How do you grip a helical surface where oily side chains sit among charged ones? This site, on an acetyltransferase from Oscillatoriophycideae, mixes aromatic and aliphatic residues with several acids and a lysine. A binder has to cover nonpolar surface without stranding those charges away from water.

The target sequence: MSENEEVTPSDRDESAEDSTENSTLTDAEELVEVIAEFERYRERLVTETIAAAQKAKLPQKPALAKIEPELAKIDAGLESLRAQLAAITTNN

The starting nanobody: QVQLVESGGGLVQAGGSLRLSCAASGRISRSYVMGWFRQAPGKEREIVGAITWYVDLIYYADSVRGRVTISRDYAQNTVYLQMNSLKPEDTAVYYCAASRRIIDLYSIDEDEYDYWGQGTQVTVSS

Structure prediction before any mutation:
Amino acid sequence: MSENEEVTPSDRDESAEDSTENSTLTDAEELVEVIAEFERYRERLVTETIAAAQKAKLPQKPALAKIEPELAKIDAGLESLRAQLAAITTNN
Amino acid sequence: QVQLVESGGGLVQAGGSLRLSCAASGRISRSYVMGWFRQAPGKEREIVGAITWYVDLIYYADSVRGRVTISRDYAQNTVYLQMNSLKPEDTAVYYCAASRRIIDLYSIDEDEYDYWGQGTQVTVSS
Repeated sequence: MSENEEVTPSDRDESAEDSTENSTLTDAEELVEVIAEFERYRERLVTETIAAAQKAKLPQKPALAKIEPELAKIDAGLESLRAQLAAITTNN
Repeated sequence: QVQLVESGGGLVQAGGSLRLSCAASGRISRSYVMGWFRQAPGKEREIVGAITWYVDLIYYADSVRGRVTISRDYAQNTVYLQMNSLKPEDTAVYYCAASRRIIDLYSIDEDEYDYWGQGTQVTVSS
């Protein structure tokens, strides 16, 4: 585990009052949020693809195969984002 | 907070090409989705396409598929719309828009886009 003195926050829901707008999120905070958003998008894409196949009474395997290129791009992006986050939180 | 300014519009003959640019002032987060919309006279505004800023997931509307390309340039904080084989029907005001969240790229819901440019006129003469 990294020892870069980073606090392990449980979701910061404190609104900033000190004059700075949300456009100044730190890189680490942005990375956490973006990773979560891509994970949610990936889950939606898979879930909606399965649901559409079920509603149409079509096989799930070919339907999932159609979105595999997009899933691969998302997964590569997530791998890169997680590596960037790890580098920030473990760098010494 | 992001401000968007489109440029590159103008008059072009049918069959010609045009590249539109959308320059952003302010930080574009990795979570942003950038969209291109257009509104022809007397018609509702319609999506042209969209791209996720960080990952290159790209959507094109059927009406322009095969004739347009969306790309982005991180260093210049800019998104491009390259349009080829232009038709008089492509005459419209073109808008750049941005969503702060990863939205479904196939969404045509303008309410999901948080920031909008002022638009640039494209006129295609026959």

All structures and binding effects here are computed predictions, not experimental measurements. Numbering runs sequentially along each chain rather than following an antibody scheme, and CDR1 to CDR3 are the nanobody's binding loops.

## Step 1: Lysine at 106

Q: What does Tyr106Lys do in CDR3?

A: It is expected to help, and it is kept. Neither side chain holds a steady contact with the target at this stage, so the contacts don't explain the gain.

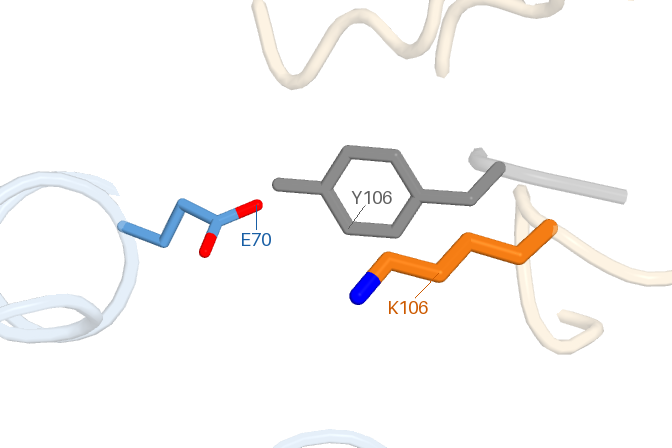
Tyr106Lys and target Glu70, with the old side chain gray, the new one orange and target residues blue. These views use one predicted model apiece and draw its polar contacts as dashes; some don't hold up in repeat predictions, and the text doesn't count them.

## Step 2: Phenylalanine at 52

Q: How does Thr52Phe fare in CDR2?

A: The modelled interaction gets stronger, and the mutation stays. Threonine has no steady partner, whereas phenylalanine lies against target Phe38 and Tyr41. The pose shifts and binder Leu57 leaves Tyr41, but the new aromatic packing probably outweighs that loss.

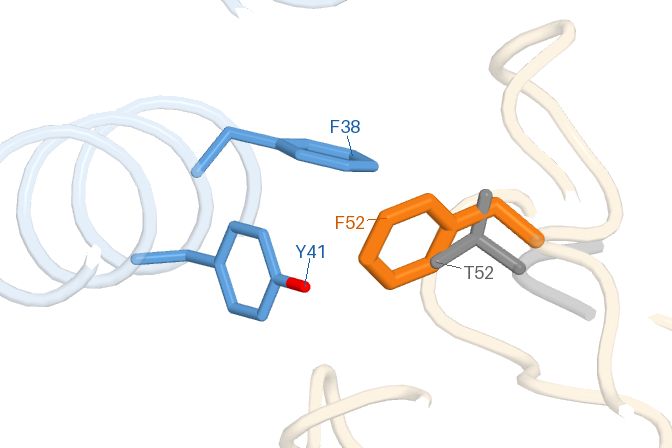
Thr52Phe with target Phe38 and Tyr41.

## Step 3: Lysine at 101

Q: What about Arg101Lys in CDR3?

A: The calculation is essentially indifferent, so arginine remains. Both positive side chains only graze target Glu37.

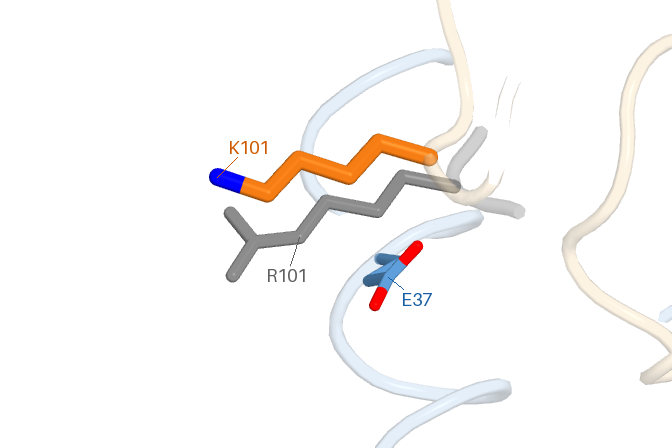
Arg101Lys with target Glu37.

## Step 4: Threonines at 33 and 58

Q: What happens with Val33Thr in CDR1 plus Ile58Thr in CDR2?

A: The pair is favored by the calculation and carried forward. Neither position steadily touches the target, before or after, but the pose shifts and binder Arg30 regains a salt bridge to target Glu30. The effect may be indirect, and neither mutation can be credited alone.

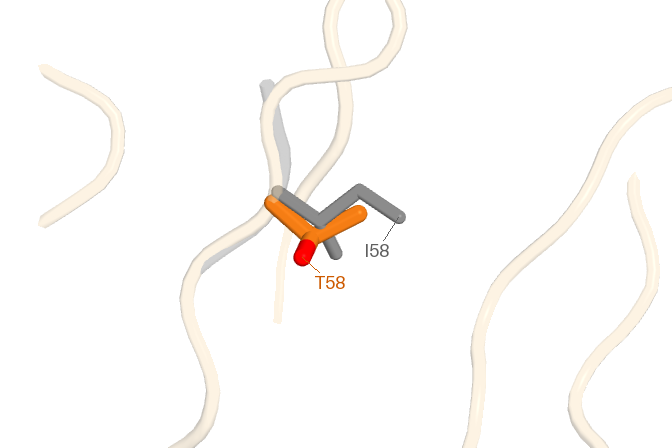
Ile58Thr, with the old binder overlaid on the new pose and no target residue near enough to draw.

## Step 5: Alanine at 29, arginine at 57

Q: How do Ser29Ala in CDR1 and Leu57Arg in CDR2 fare together?

A: The modelled interaction gets much weaker, and both are dropped. Position 29 skims target Glu30 either way. Leu57 rests on target Glu70 and Ile74, while arginine pairs with Glu70, loses Ile74 and brings its positive charge close to target Lys73. The pose moves, and despite new contacts elsewhere, binder Arg27 and Arg30 lose their salt bridges to Glu30. Repulsion and these broken pairs may both contribute.

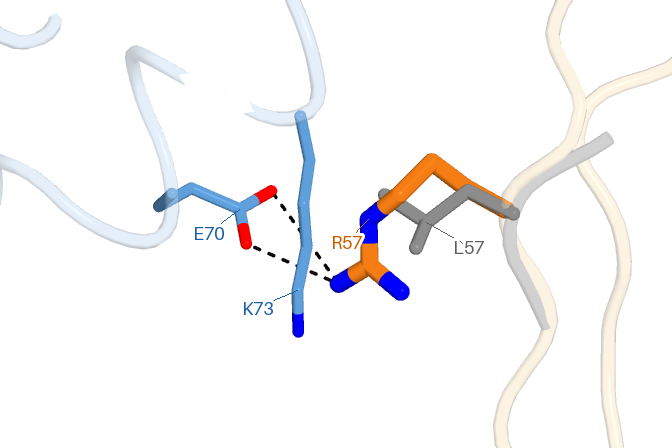
Leu57Arg with target Glu70 and Lys73, the old binder overlaid on the new pose.

## Step 6: Tyrosine at 30

Q: What does Arg30Tyr do in CDR1?

A: The prediction hardly changes, so arginine stays. Tyrosine keeps the packing on target Leu31 and Val34 and adds Leu81, but gives up the Glu30 salt bridge and a hydrogen bond to target Gln84. Extra packing seems to offset the lost polar contacts.

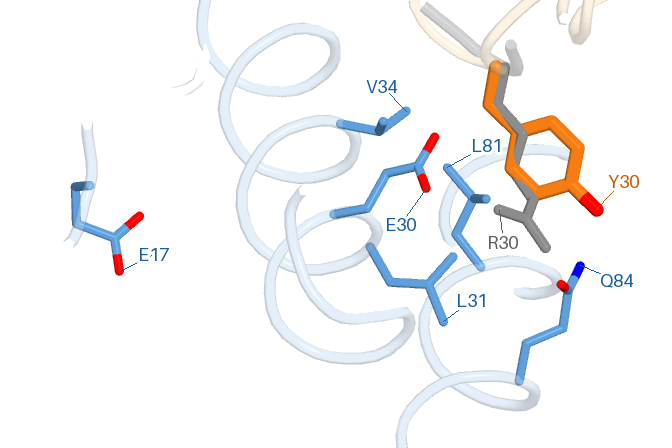
Arg30Tyr with target residues including Glu30, Leu31, Val34, Leu81 and Gln84.

## Step 7: Alanine at 54

Q: What follows from Tyr54Ala in CDR2?

A: The calculation favors it, and it joins the best design so far. Tyrosine covers target Gly77 and Leu81 and hydrogen-bonds to Ser80 and Gln84, while alanine merely brushes target Phe38 and Leu81.

Other contacts rearrange. Binder Val55 moves from target Lys73 to Gly77, binder Arg27 pairs with target Asp27, and binder Arg30 settles against target Glu30, although backbone hydrogen bonds at binder Asp56 and Ile102 disappear. A small residue may let its neighbors fit better.

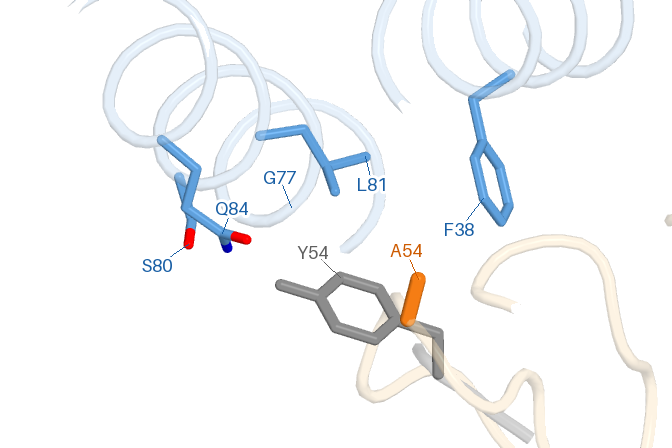
Tyr54Ala with target Phe38, Gly77, Ser80, Leu81 and Gln84.

## Step 8: Isoleucine at 31

Q: How does Ser31Ile fare in CDR1?

A: It is strongly disfavored by the calculation and discarded. Serine lightly touches target Val34, but isoleucine finds no steady partner. The pose shifts, adding some packing elsewhere while breaking binder Arg27's salt bridges to target Asp27 and Glu30. The branched side chain may unseat the loop.

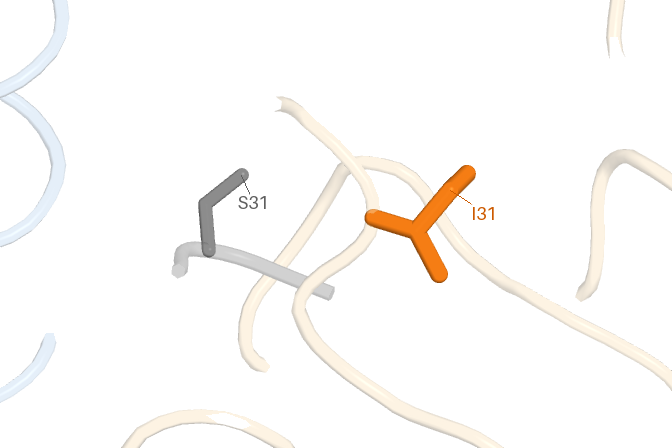
Ser31Ile, with the old binder overlaid on the new pose and no target residue near enough to draw.

## Step 9: Serine at 52

Q: What about Phe52Ser in CDR2?

A: It is expected to hurt badly, so phenylalanine stays. Packing against target Phe38 and Tyr41 dwindles to a faint touch on Phe38, and binder Leu105 loses its backbone hydrogen bond to Tyr41. Serine is probably too small and polar to cover these rings.

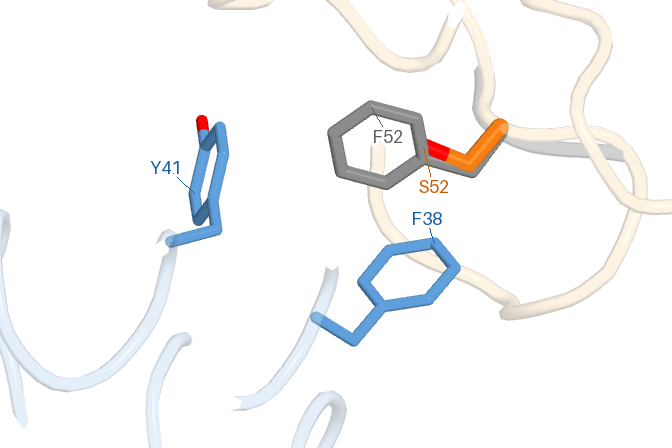
Phe52Ser with target Phe38 and Tyr41.

## Step 10: Tyrosine at 29

Q: What does Ser29Tyr do in CDR1?

A: The modelled interaction is about the same, and serine remains. Tyrosine leans on target Glu30, which serine hardly reaches, but the added contact brings no clear benefit.

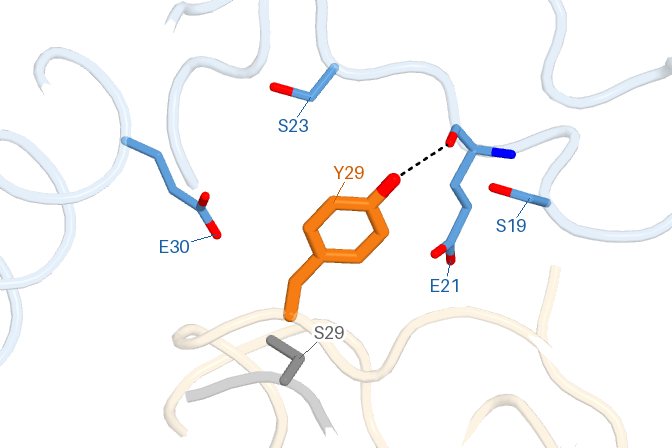
Ser29Tyr with target Ser19, Glu21, Ser23 and Glu30.

## Step 11: Threonine at 102

Q: How does Ile102Thr fare in CDR3?

A: The calculation disfavors it, and it is dropped. Isoleucine nestles against target Glu37, Phe38 and Tyr41. Threonine keeps Phe38 and hydrogen-bonds to Glu37, which apparently does not repay the lost packing.

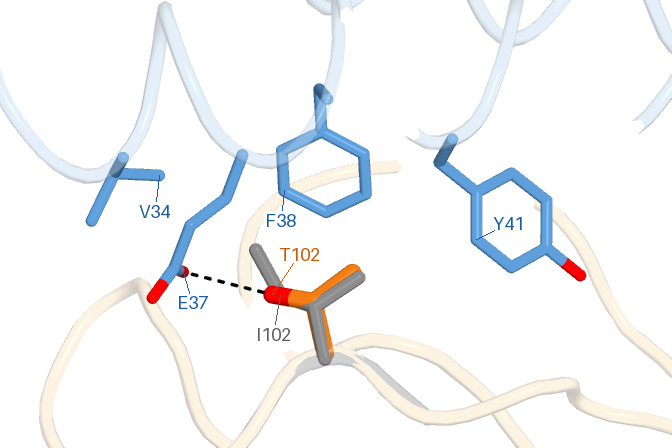
Ile102Thr with target Val34, Glu37, Phe38 and Tyr41.

## Step 12: Methionine at 52

Q: What happens with Phe52Met in CDR2?

A: The modelled interaction gets weaker, so phenylalanine is retained. Methionine still contacts target Phe38 and Tyr41, and binder Leu57 picks up Tyr41 too. A flat, rigid ring may suit this aromatic pair better than a flexible chain.

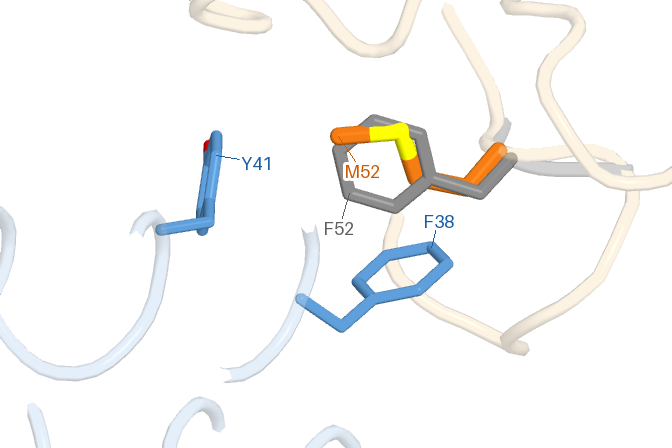
Phe52Met with target Phe38 and Tyr41.

## Step 13: Arginine at 31, glycine at 105

Q: What about Ser31Arg in CDR1 with Leu105Gly in CDR3?

A: The pair is expected to hurt greatly and is set aside. Arginine trades serine's light touch on target Val34 for a salt bridge to target Glu33, while glycine loses leucine's backbone hydrogen bond to target Tyr41. Bulk at 31 or a floppier CDR3 could be responsible, and this step cannot separate them.

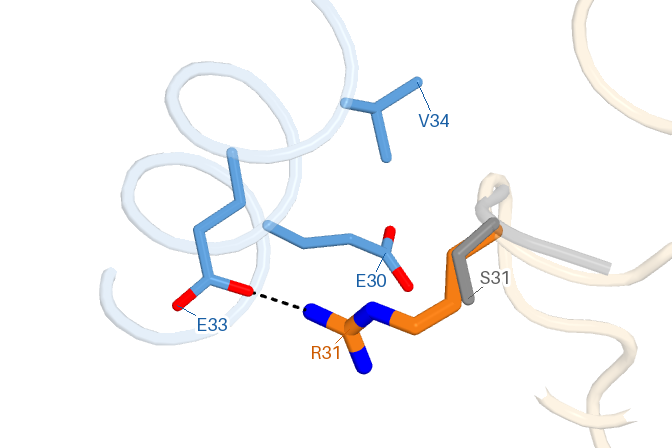
Ser31Arg with target Glu30, Glu33 and Val34.

## Step 14: Phenylalanine at 54

Q: What does Ala54Phe do in CDR2?

A: It is disfavored by the calculation, so alanine stays. The ring covers target Gly77, Ser80 and Leu81, far more than alanine manages. However, binder Val55 returns from Gly77 to target Lys73, and binder Arg30 loses its salt bridge to target Asp27 and its packing on Glu30. As with tyrosine, bulk here seems to cost contacts nearby.

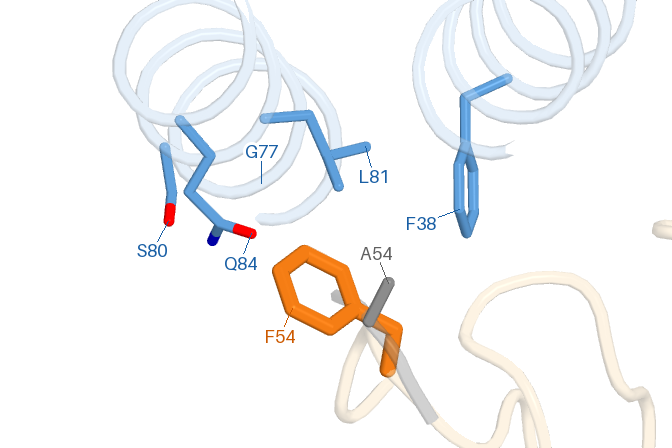
Ala54Phe with target Phe38, Gly77, Ser80, Leu81 and Gln84.

## Step 15: Tyrosine at 103

Q: How does Ile103Tyr fare in CDR3?

A: It is expected to hurt and is not kept. Both residues make only glancing contact with target Tyr41, leaving the loss unexplained.

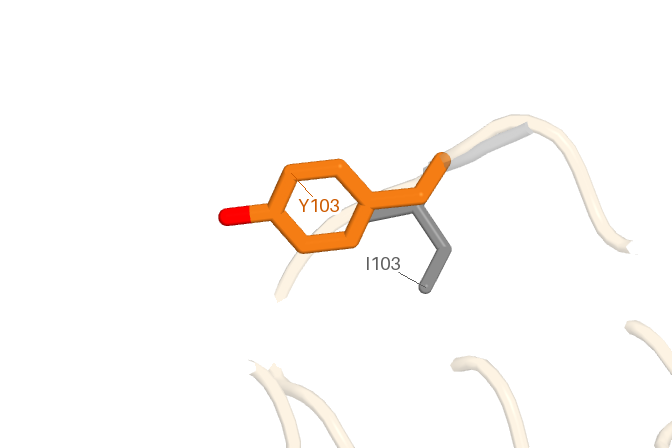
Ile103Tyr, with no target residue near enough to draw.

## Step 16: Tyrosine at 54, serine at 104

Q: What follows from Ala54Tyr in CDR2 plus Asp104Ser in CDR3?

A: The modelled interaction weakens, and neither is kept. Tyrosine recovers its packing and its hydrogen bonds to target Ser80 and Gln84, but binder Val55 again leaves target Gly77, and binder Arg30 stops packing on target Glu30. Position 104 only grazes the target either way. This fits the earlier results at 54, though serine may contribute.

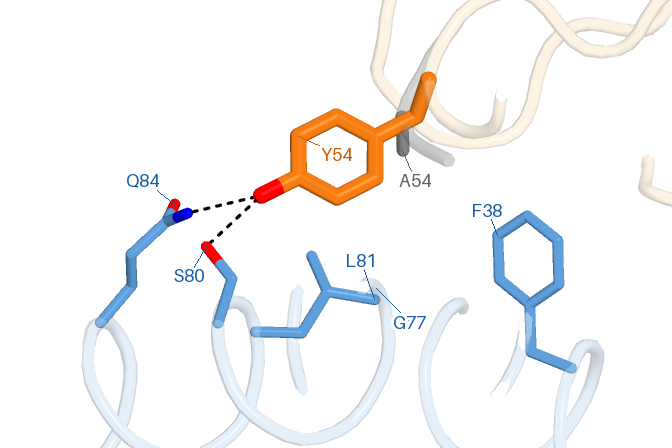
Ala54Tyr with target Phe38, Gly77, Ser80, Leu81 and Gln84.

## Step 17: Asparagine at 57, tyrosine at 105

Q: How do Leu57Asn in CDR2 and Leu105Tyr in CDR3 fare together?

A: The calculation strongly disfavors them, and both are dropped. Leu57 lies across target Glu70, Lys73 and Ile74, whereas asparagine keeps Lys73 and hydrogen-bonds to Glu70's backbone but loses Ile74. Tyrosine at 105 exchanges the backbone hydrogen bond to target Tyr41 for a hydrogen bond to Glu70. The new bonds seem poor substitutes, though neither mutation can be singled out.

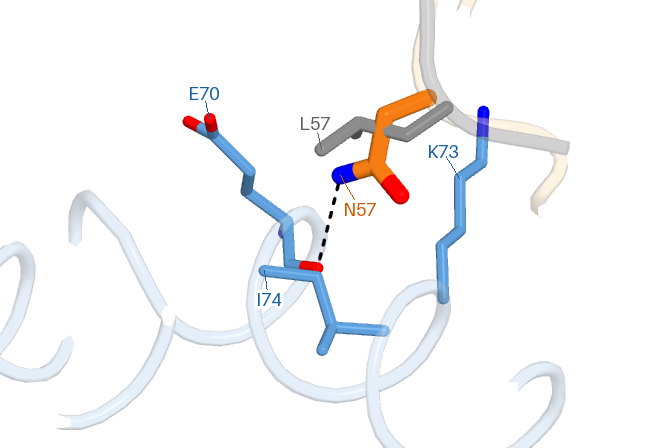
Leu57Asn with target Glu70, Lys73 and Ile74.

## What this target wants

The overall best design comes from step 7 and carries Val33Thr, Thr52Phe, Tyr54Ala, Ile58Thr and Tyr106Lys. Its modelled interaction is far stronger than the starting design's, and its interface is predicted with confidence.

Its sequence: QVQLVESGGGLVQAGGSLRLSCAASGRISRSYTMGWFRQAPGKEREIVGAIFWAVDLTYYADSVRGRVTISRDYAQNTVYLQMNSLKPEDTAVYYCAASRRIIDLKSIDEDEYDYWGQGTQVTVSS

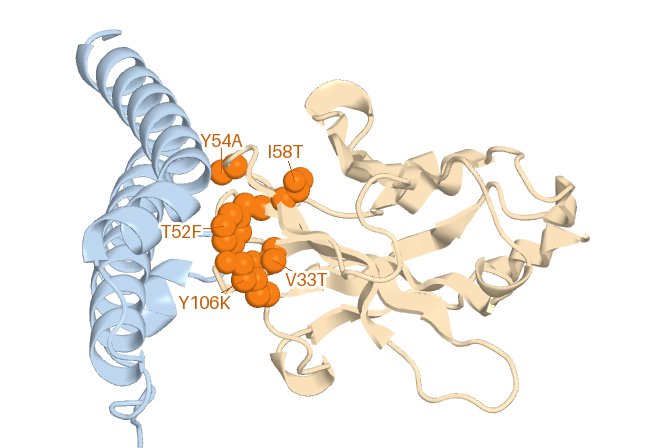
The final complex, with the target pale blue, the binder pale orange and side chains that differ from the start as orange spheres.

The predictions favor nonpolar cover for target Phe38 and Tyr41, supplied by an aromatic ring at binder position 52 and isoleucine at 102. Binder Val55 extends that cover to target Gly77, binder Leu57 reaches target Ile74, and binder Leu105 adds a backbone hydrogen bond to Tyr41.

Around this core, the favored design meets acids with positive charges. Binder Arg27 and Arg30 pair with target Asp27 and Glu30, although tyrosine does about as well at 30. In the final model, binder Lys106 also pairs with target Glu70.

The calculations favor keeping binder positions 54 and 31 small and retaining isoleucine at 103. They argue against rings at 54, against trading packing at 52 or 102 for small polar groups and, from paired mutations only, against polar or charged residues at 57. A new contact is best judged alongside whatever it displaces.